Mutations in a minibinder against a Burkholderiales thioredoxin family protein

Target sequence: MSQAPTVTPVAPDAPGWRVVCLCAAWCRVCEAYQPIFEALARRHPEVGFHWLDIEDEADVLGDLDVETFPCLLVMEGRCPRFFGPLLPQPEPLERLLAALRASPGGPPVVSLSAAWLAHFQSRS

Starting binder sequence: NSLNLSNPLFQHFLDNFLWKLKKAIKKRGIKEEITYEKAEEIIKKNKEVYEKFLEEYEVAVEETGGKSEDYIFSEDVQKQAKELLDKEIKKLQ

Modelled complex:
């Protein structure tokens, strides 16, 4: 009995896709990327698009190591399917999202903290 | 100069330089806070890095037709930036 009981698998709760842009308030490339990100959100109303300030929300970020901005994390339900930097242009994220959605059900690429999961489950 | 005001490659470079410096400060437990303006000052005062950046900026504008967001700085510029980062971190000790 060395671990807590597993919470119900996530799939029934949140089968949808989420994209989180990991940035900082002082980051000027992030500021320039934000309208691009918002335009992508409008073109994909079935996908949750979220902006996370990793300095203000450091507890949510947990142990994730952001190397370069902008950094994107794409989730399928509760499963992180991509974590890493992208060029601050619309095409890379749009292509990535299309590719991931065409081959769902892949393994997690990083570990997400409980704070991360709670943070995004409570947001629309 | 007007090119610097509209140069997303320089801004991207500065953003990532500042982030790496902030992470190094936090990891070492140093209490000093570093601002974007300070990072910009550090880069501009380092003649070798600044001149190499300007050189690559001109190439990037030509190759992208003014859409310099598509250009990634060379390994040489990235190496010089890392060396500058290491030097600046030592000063904070």
């Amino acid at each position: 009995m060395s671990q807590a009981p597993t919470v119900t698998p996530v799939a029934p709760d949140a089968p949808g896709w989420r994209v989180v842009c990991l940035c900082a308030a002082w980051c000027r490339v992030c500021e320039a990327y934000q309208p691009i990100f918002e335009a992508l959100a409008r073109r994909h109303p079935e996908v949750g698009f979220h902006w996370l300030d990793i300095e203000d929300e450091a507890d949510v970020l947990g142990d994730l190591d952001v190397e370069t901005f902008p950094c994107l994390l794409v989730m399928e339900g509760r499963c992180p399917r991509f974590f890493g930097p992208l060029l601050p242009q619309p095409e890379p994220l749009e292509r990535l999202l299309a590719a991931l959605r065409a081959s769902p059900g892949g393994p997690p690429v990083v570990s997400l903290s409980a704070a991360w999961l709670a943070h995004f489950q409570s947001r629309s | 100069n007007s090119l610097n005001l509209s140069n997303p490659l320089f801004q991207h470079f500065l953003d990532n330089f500042l982030w790496k410096l902030k992470k190094a400060i936090k990891k070492r437990g140093i209490k000093e806070e570093i601002t974007y303006e300070k990072a910009e000052e550090i880069i501009k005062k380092n003649k070798e890095v600044y001149e190499k950046f300007l050189e690559e900026y001109e190439v990037a504008v030509e190759e992208t037709g003014g859409k310099s967001e598509d250009y990634i700085f060379s390994e040489d510029v990235q190496k010089q930036a890392k060396e500058l980062l290491d030097k600046e971190i030592k000063k904070l000790q």

The site comprised target W26 and C27 in a loop, R28 and V29 in the adjoining helix, and loop residues I54, E55 and D65 to F69. The 93-residue binder was modelled against it mainly through helix 1. All structures and binding effects here are computational estimates, which experiments would have to confirm. Each candidate was built on, and compared with, the best design so far (the baseline). Mutations always refer to the binder.

Candidate 1 combined H12E, K22E and K67L. In helix 1, H12 had touched target V29 and hydrogen-bonded to the F69 backbone, while K22 lay against target W26 and formed a salt bridge with E55. Loop residue K67 had no steady contact. Predicted affinity decreased sharply, and the binder could not be placed reliably. Reversing the charge facing target E55 may have contributed.

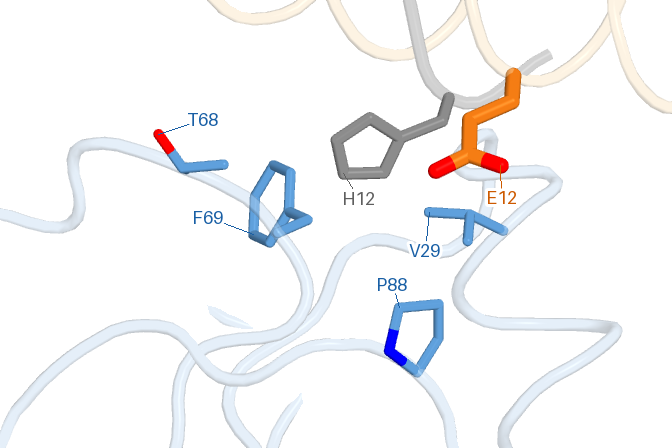
H12E overlaid on the baseline pose near target V29, T68, F69 and P88, with the old side chain gray, the new one orange and target residues blue. Throughout, dashed lines are the polar contacts of just the one model drawn; the description keeps to bonds found in a majority of the models.

Candidate 2 paired N16W with Y36D. N16, in helix 1, had contacted target T68 and hydrogen-bonded to the F69 backbone; Y36, in helix 2, had rested on target R28. The calculation strongly disfavored the pair and gave no dependable binding mode. Tryptophan may have been too bulky beside the target loop, or aspartate too short to cover R28.

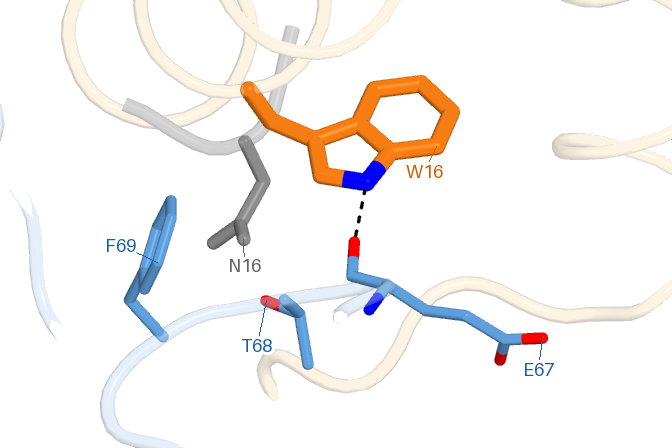
N16W beside target E67, T68 and F69.

Candidate 3 introduced K22L and Y36I, replacing the lysine at target W26 and E55 and the tyrosine at target R28. The mutations were predicted to diminish binding, and the binder's position became uncertain. Leucine cannot form a salt bridge and isoleucine lacks an aromatic face for arginine, so either loss could have mattered.

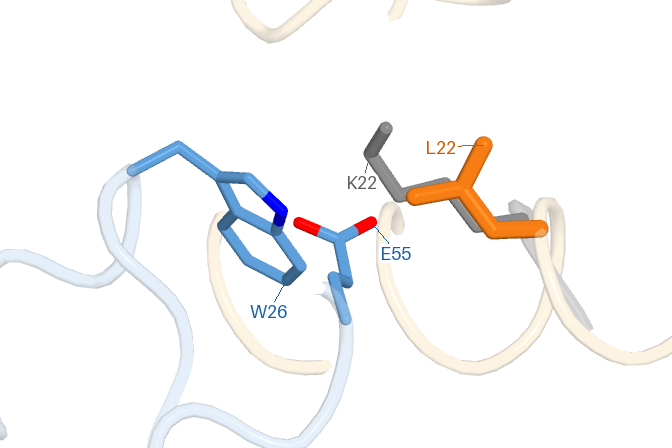
K22L with target W26 and E55.

Candidate 4 carried D15Y, W19H and K23Y in helix 1. D15 had contacted target C27, R28 and V29, hydrogen-bonding to the backbone of the latter two. W19 had packed against target W26, I54, E55 and F69, and K23 had formed salt bridges with target D65 and E67; both also hydrogen-bonded to the target V66 backbone. This set was predicted to destabilize the complex severely. No reliable arrangement emerged, plausibly because polar and hydrophobic anchors were altered together.

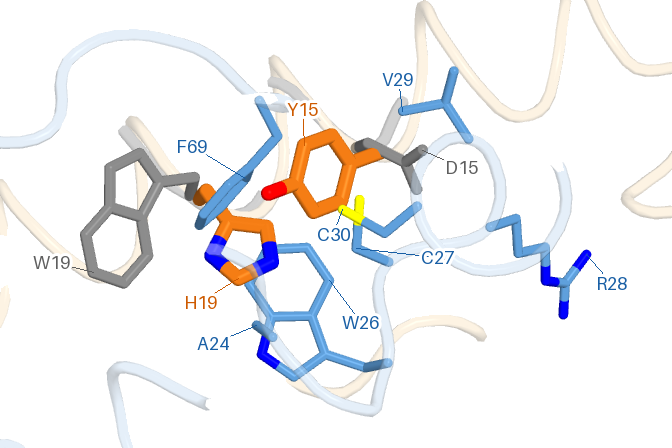
W19H and D15Y overlaid on the baseline pose, with target A24, W26 to C30 and F69.

Candidate 5 joined D15E, lengthening the acid at the target R28 and V29 backbone, with K22E, opposite target E55. These were expected to hurt binding badly, and the complex was poorly defined. A displaced carboxylate and repulsion from E55 were both possible causes.

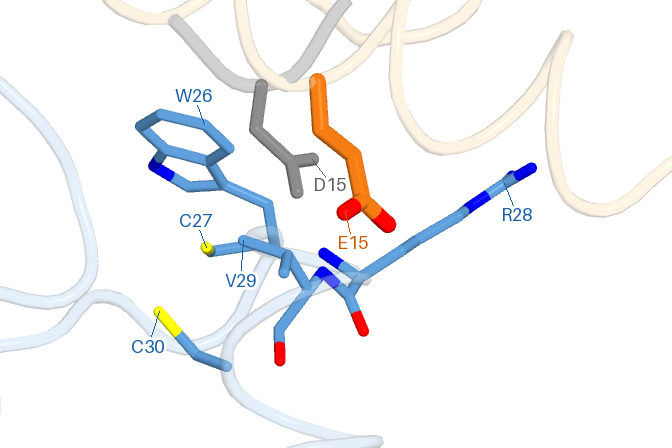
D15E overlaid on the baseline pose beside target W26 to C30.

Candidate 6 contained Q11N and K22F. Q11, in helix 1, had leaned on target R28, and K22 on target W26 and E55. A large decrease in predicted affinity followed, with no trustworthy placement. Asparagine may have fallen short of R28, and phenylalanine offered E55 no complementary charge.

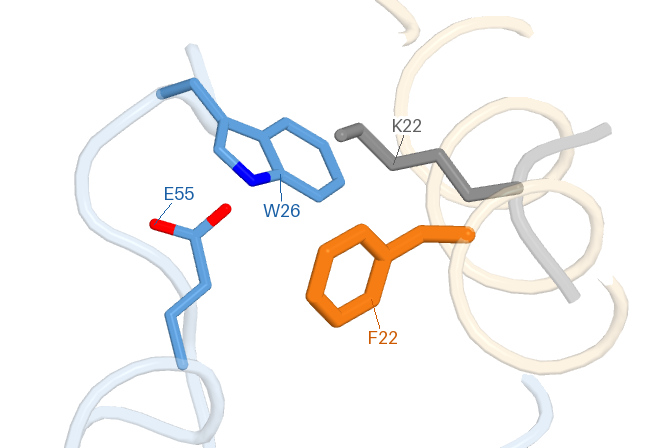
K22F near target W26 and E55.

Candidate 7 made the single mutation D15G, removing the side chain that met target C27, R28 and V29. It was strongly disfavored by the calculation, and the binding mode became unclear. The aspartate probably capped the exposed backbone NH groups at the start of the target helix, although glycine may also have weakened binder helix 1.

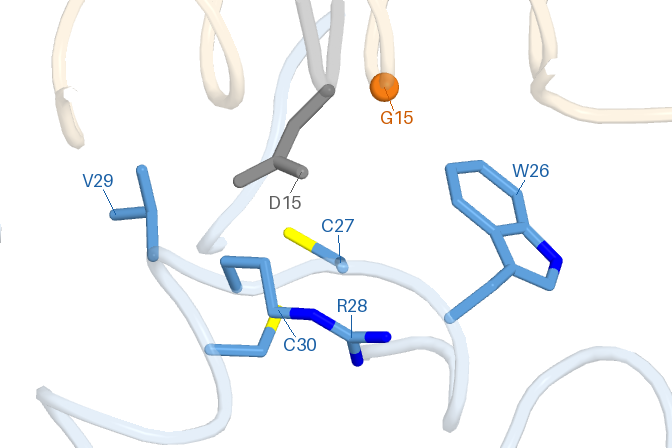
D15G beside target W26 to C30.

Candidate 8 combined K22N, at target W26 and E55, with E69V, in a binder loop whose backbone had hydrogen-bonded to target Q89. Predicted binding diminished greatly. No contacts could be assigned reliably, but the short, neutral asparagine presumably gave up the salt bridge, and valine may have altered the loop.

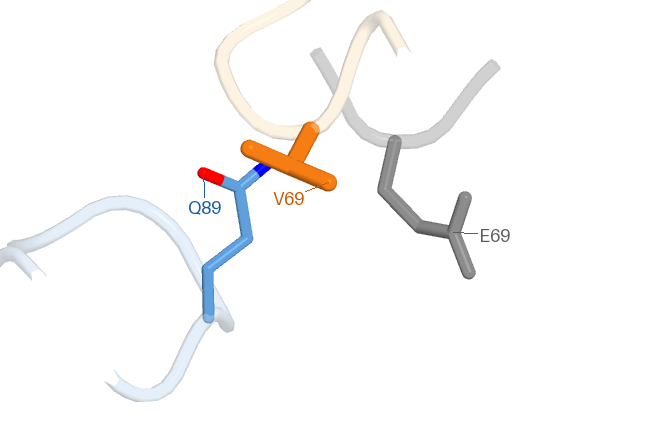
E69V overlaid on the baseline pose near target Q89.

Candidate 9 introduced H12F, D15F and N16R. H12 and N16 had hydrogen-bonded to the target F69 backbone, and D15 to that of target R28 and V29. The trio was predicted to destabilize the complex markedly and left its geometry unresolved. Given candidate 7, losing D15 might have sufficed, so little could be inferred about the other mutations.

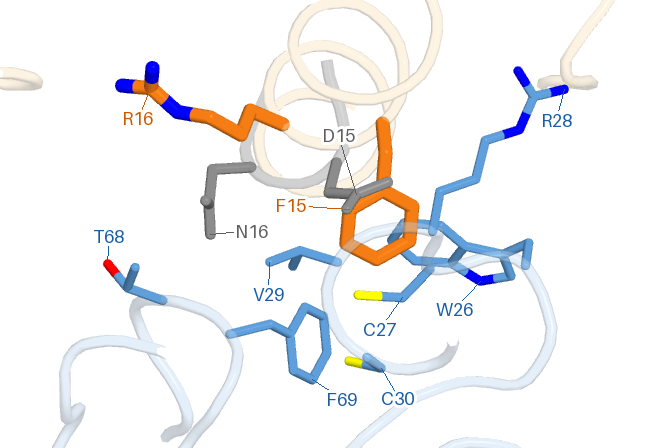
D15F and N16R overlaid on the baseline pose, with target W26 to C30, T68 and F69.

Candidate 10 paired N16Y, facing target T68 and F69, with T64S, at a helix 3 position lacking steady target contact. Predicted affinity decreased, and the binder had no well-defined position. As with tryptophan, a large ring at position 16 may have crowded the target loop, although T64S was not tested separately.

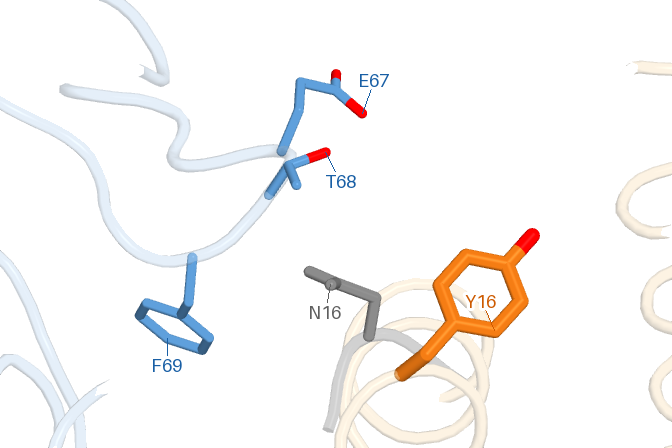
N16Y next to target E67, T68 and F69.

Candidate 11 carried D15G, L18W and K22L. D15 had bonded to the start of the target helix, helix 1 residue L18 had packed against target W26, and K22 had met W26 and E55. The combination was expected to hurt binding greatly and yielded no credible placement. D15G had done likewise alone, so the effects of its companions remained unknown.

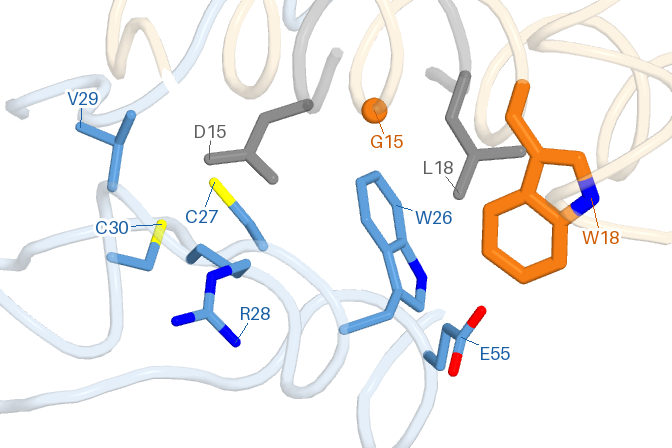
D15G and L18W with target W26 to C30 and E55.

Candidate 12 contained N16Q, lengthening the amide at target T68 and F69, and N46H, at a loop position without steady contact. Predicted affinity increased, and this became the baseline. Q16 still touched T68, although neither it nor binder H12 now hydrogen-bonded to F69. Binder K20 gained a salt bridge with target E67, and binder Y71 packed against target L87. H46 made no steady contact, so a small resettling around Q16 was a plausible but unproven explanation.

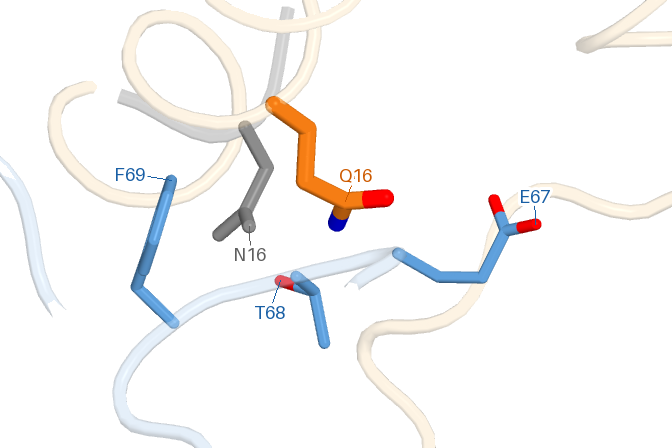
N16Q beside target E67, T68 and F69.

Candidate 13 made only D70G, at a binder loop residue that had no steady contact with the target. The mutation was predicted to boost binding and was carried forward. G70 made no steady contact either, but binder Q16 gained a hydrogen bond to the target F69 backbone. The effect was presumably indirect, perhaps through greater loop freedom or removal of a negative charge.

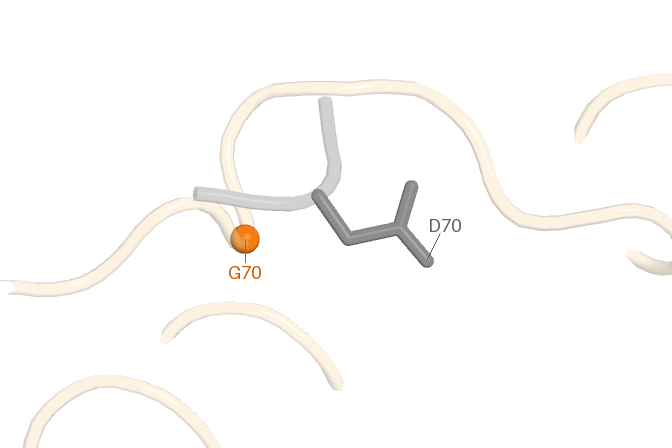
D70G, with no target residue close enough to be drawn.

Candidate 14 paired L18V with I72A. L18 had rested on target W26, whereas loop residue I72 had only grazed target T68. The calculation disfavored this pair heavily and could not place the binder reliably. Both mutations removed hydrophobic bulk, and valine, which also suits helices less well, may have failed to reach W26.

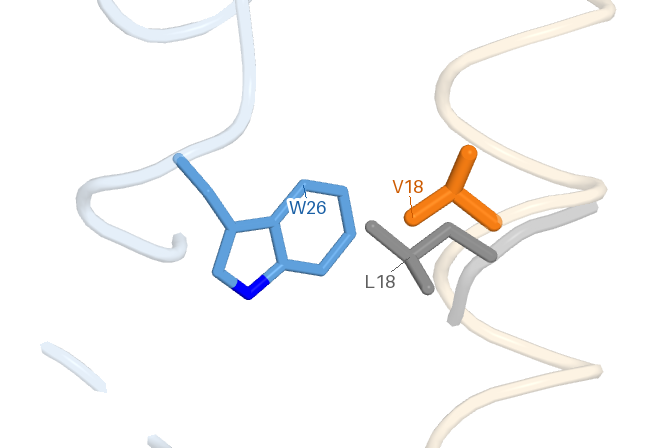
L18V near target W26.

Candidate 15 combined H12D and Y71S. H12 had by then only brushed target V29, T68 and F69; loop residue Y71 had packed against target L87 and P88 and hydrogen-bonded to the L86 and L87 backbone. Predicted affinity fell steeply, and the binder adopted a different pose. D12 contacted target C27 to V29, forming backbone hydrogen bonds with R28 and V29 and a salt bridge with R28, while S71 touched target P85 and hydrogen-bonded to E67. D12 thus appeared to take over the site of D15, possibly pulling the helix out of register.

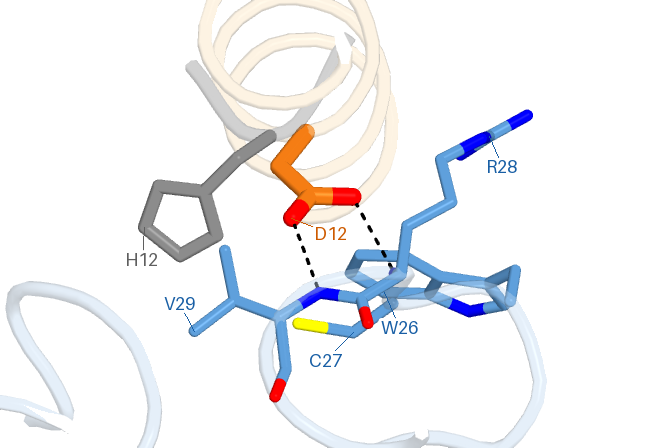
H12D with the binders superimposed, near target W26, C27, R28 and V29.

Candidate 16 introduced H12F, I25L and S68I. H12 had lightly touched target V29, T68 and F69, while I25 in helix 1 and S68 in a loop had no steady contacts. Predicted affinity was essentially unchanged, and the baseline was retained. F12 packed against target V29 and T68, I68 against target L87, and L25 made no steady contact. Binder E69 gained a backbone-to-backbone hydrogen bond with target L87 and a salt bridge with R95, and binder I72 reached target P85. Lost packing of binder Q11 on target R28 and binder Y71 on target L87 may have offset these gains.

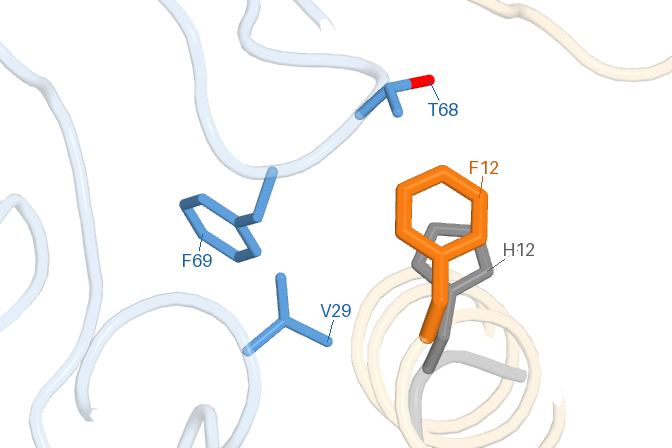
H12F with target V29, T68 and F69.

Candidate 17 again changed the lightly contacting H12 and non-contacting S68, through H12F and S68I, now with A81L at a helix 4 position lacking steady contact. The set was predicted to stabilize the complex and became the baseline. F12, I68 and E69 made the same contacts as in candidate 16, and Y71 again left target L87, but Q11 stayed on target R28. Added hydrophobic packing probably helped. L81 made no steady contact, so the contacts could not show whether adding A81L or omitting I25L made the difference.

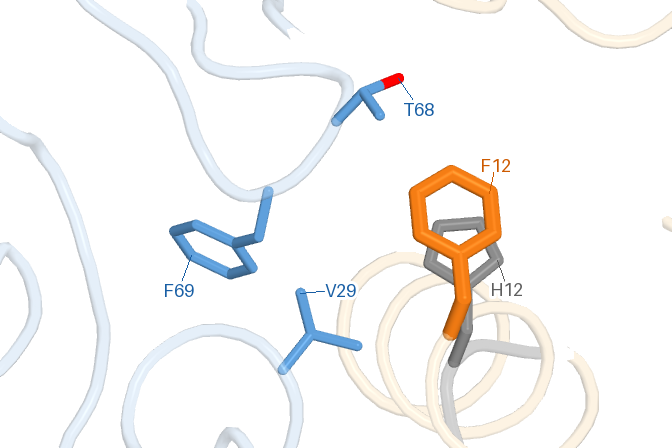
H12F alongside target V29, T68 and F69.

Candidate 18 carried D15E, K20L and I68L. D15 had bonded to the target R28 and V29 backbone, helix 1 residue K20 had paired with target E67, and I68 had touched target L87. The mutations were predicted to diminish binding substantially. E15 kept the backbone bonds and also touched target W26, and L68 remained on L87, but L20 had no steady contact and binder F12 lost target T68. The missing salt bridge, or a helix shift caused by the longer acid, could have been responsible.

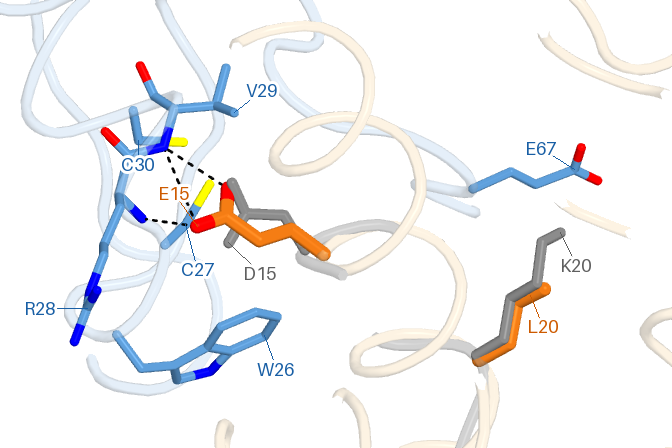
D15E and K20L with target W26 to C30 and E67.

Candidate 17 was the best design overall, with a confidently modelled interface and predicted binding far above that of the start. It retained H12F, N16Q, N46H, S68I, D70G and A81L.

Final binder sequence: NSLNLSNPLFQFFLDQFLWKLKKAIKKRGIKEEITYEKAEEIIKKHKEVYEKFLEEYEVAVEETGGKIEGYIFSEDVQKQLKELLDKEIKKLQ

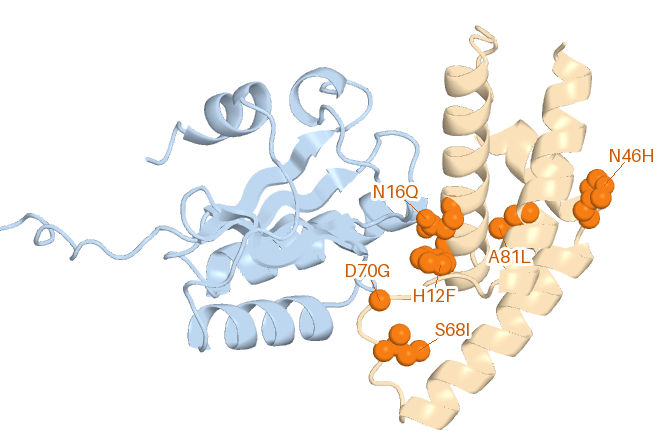
The final complex, with the target pale blue, the binder pale orange and side chains differing from the start as orange spheres.

For this target, the predictions favored a helix presenting aspartate at position 15 to the target R28 and V29 backbone, with L18 and W19 against target W26 and W19 also reaching I54 and F69. They favored lysines at 20, 22 and 23 opposite target E55, D65 and E67, and a glutamine amide at 16 for the target F69 backbone. Binder Q11 and Y36 covered target R28. At the edge, the preferred design placed hydrophobic F12 on target V29 and T68, I68 on target L87, and E69 beside target R95, with glycine at 70 expected to help indirectly.

The calculations disfavored candidates that replaced D15, even with glutamate, removed the interface lysines, put an acid at 12, placed aromatic rings or arginine at 16, or shrank L18 or W19. Only D15G and D70G were tested alone, so the other preferences remain inferences from combined mutations.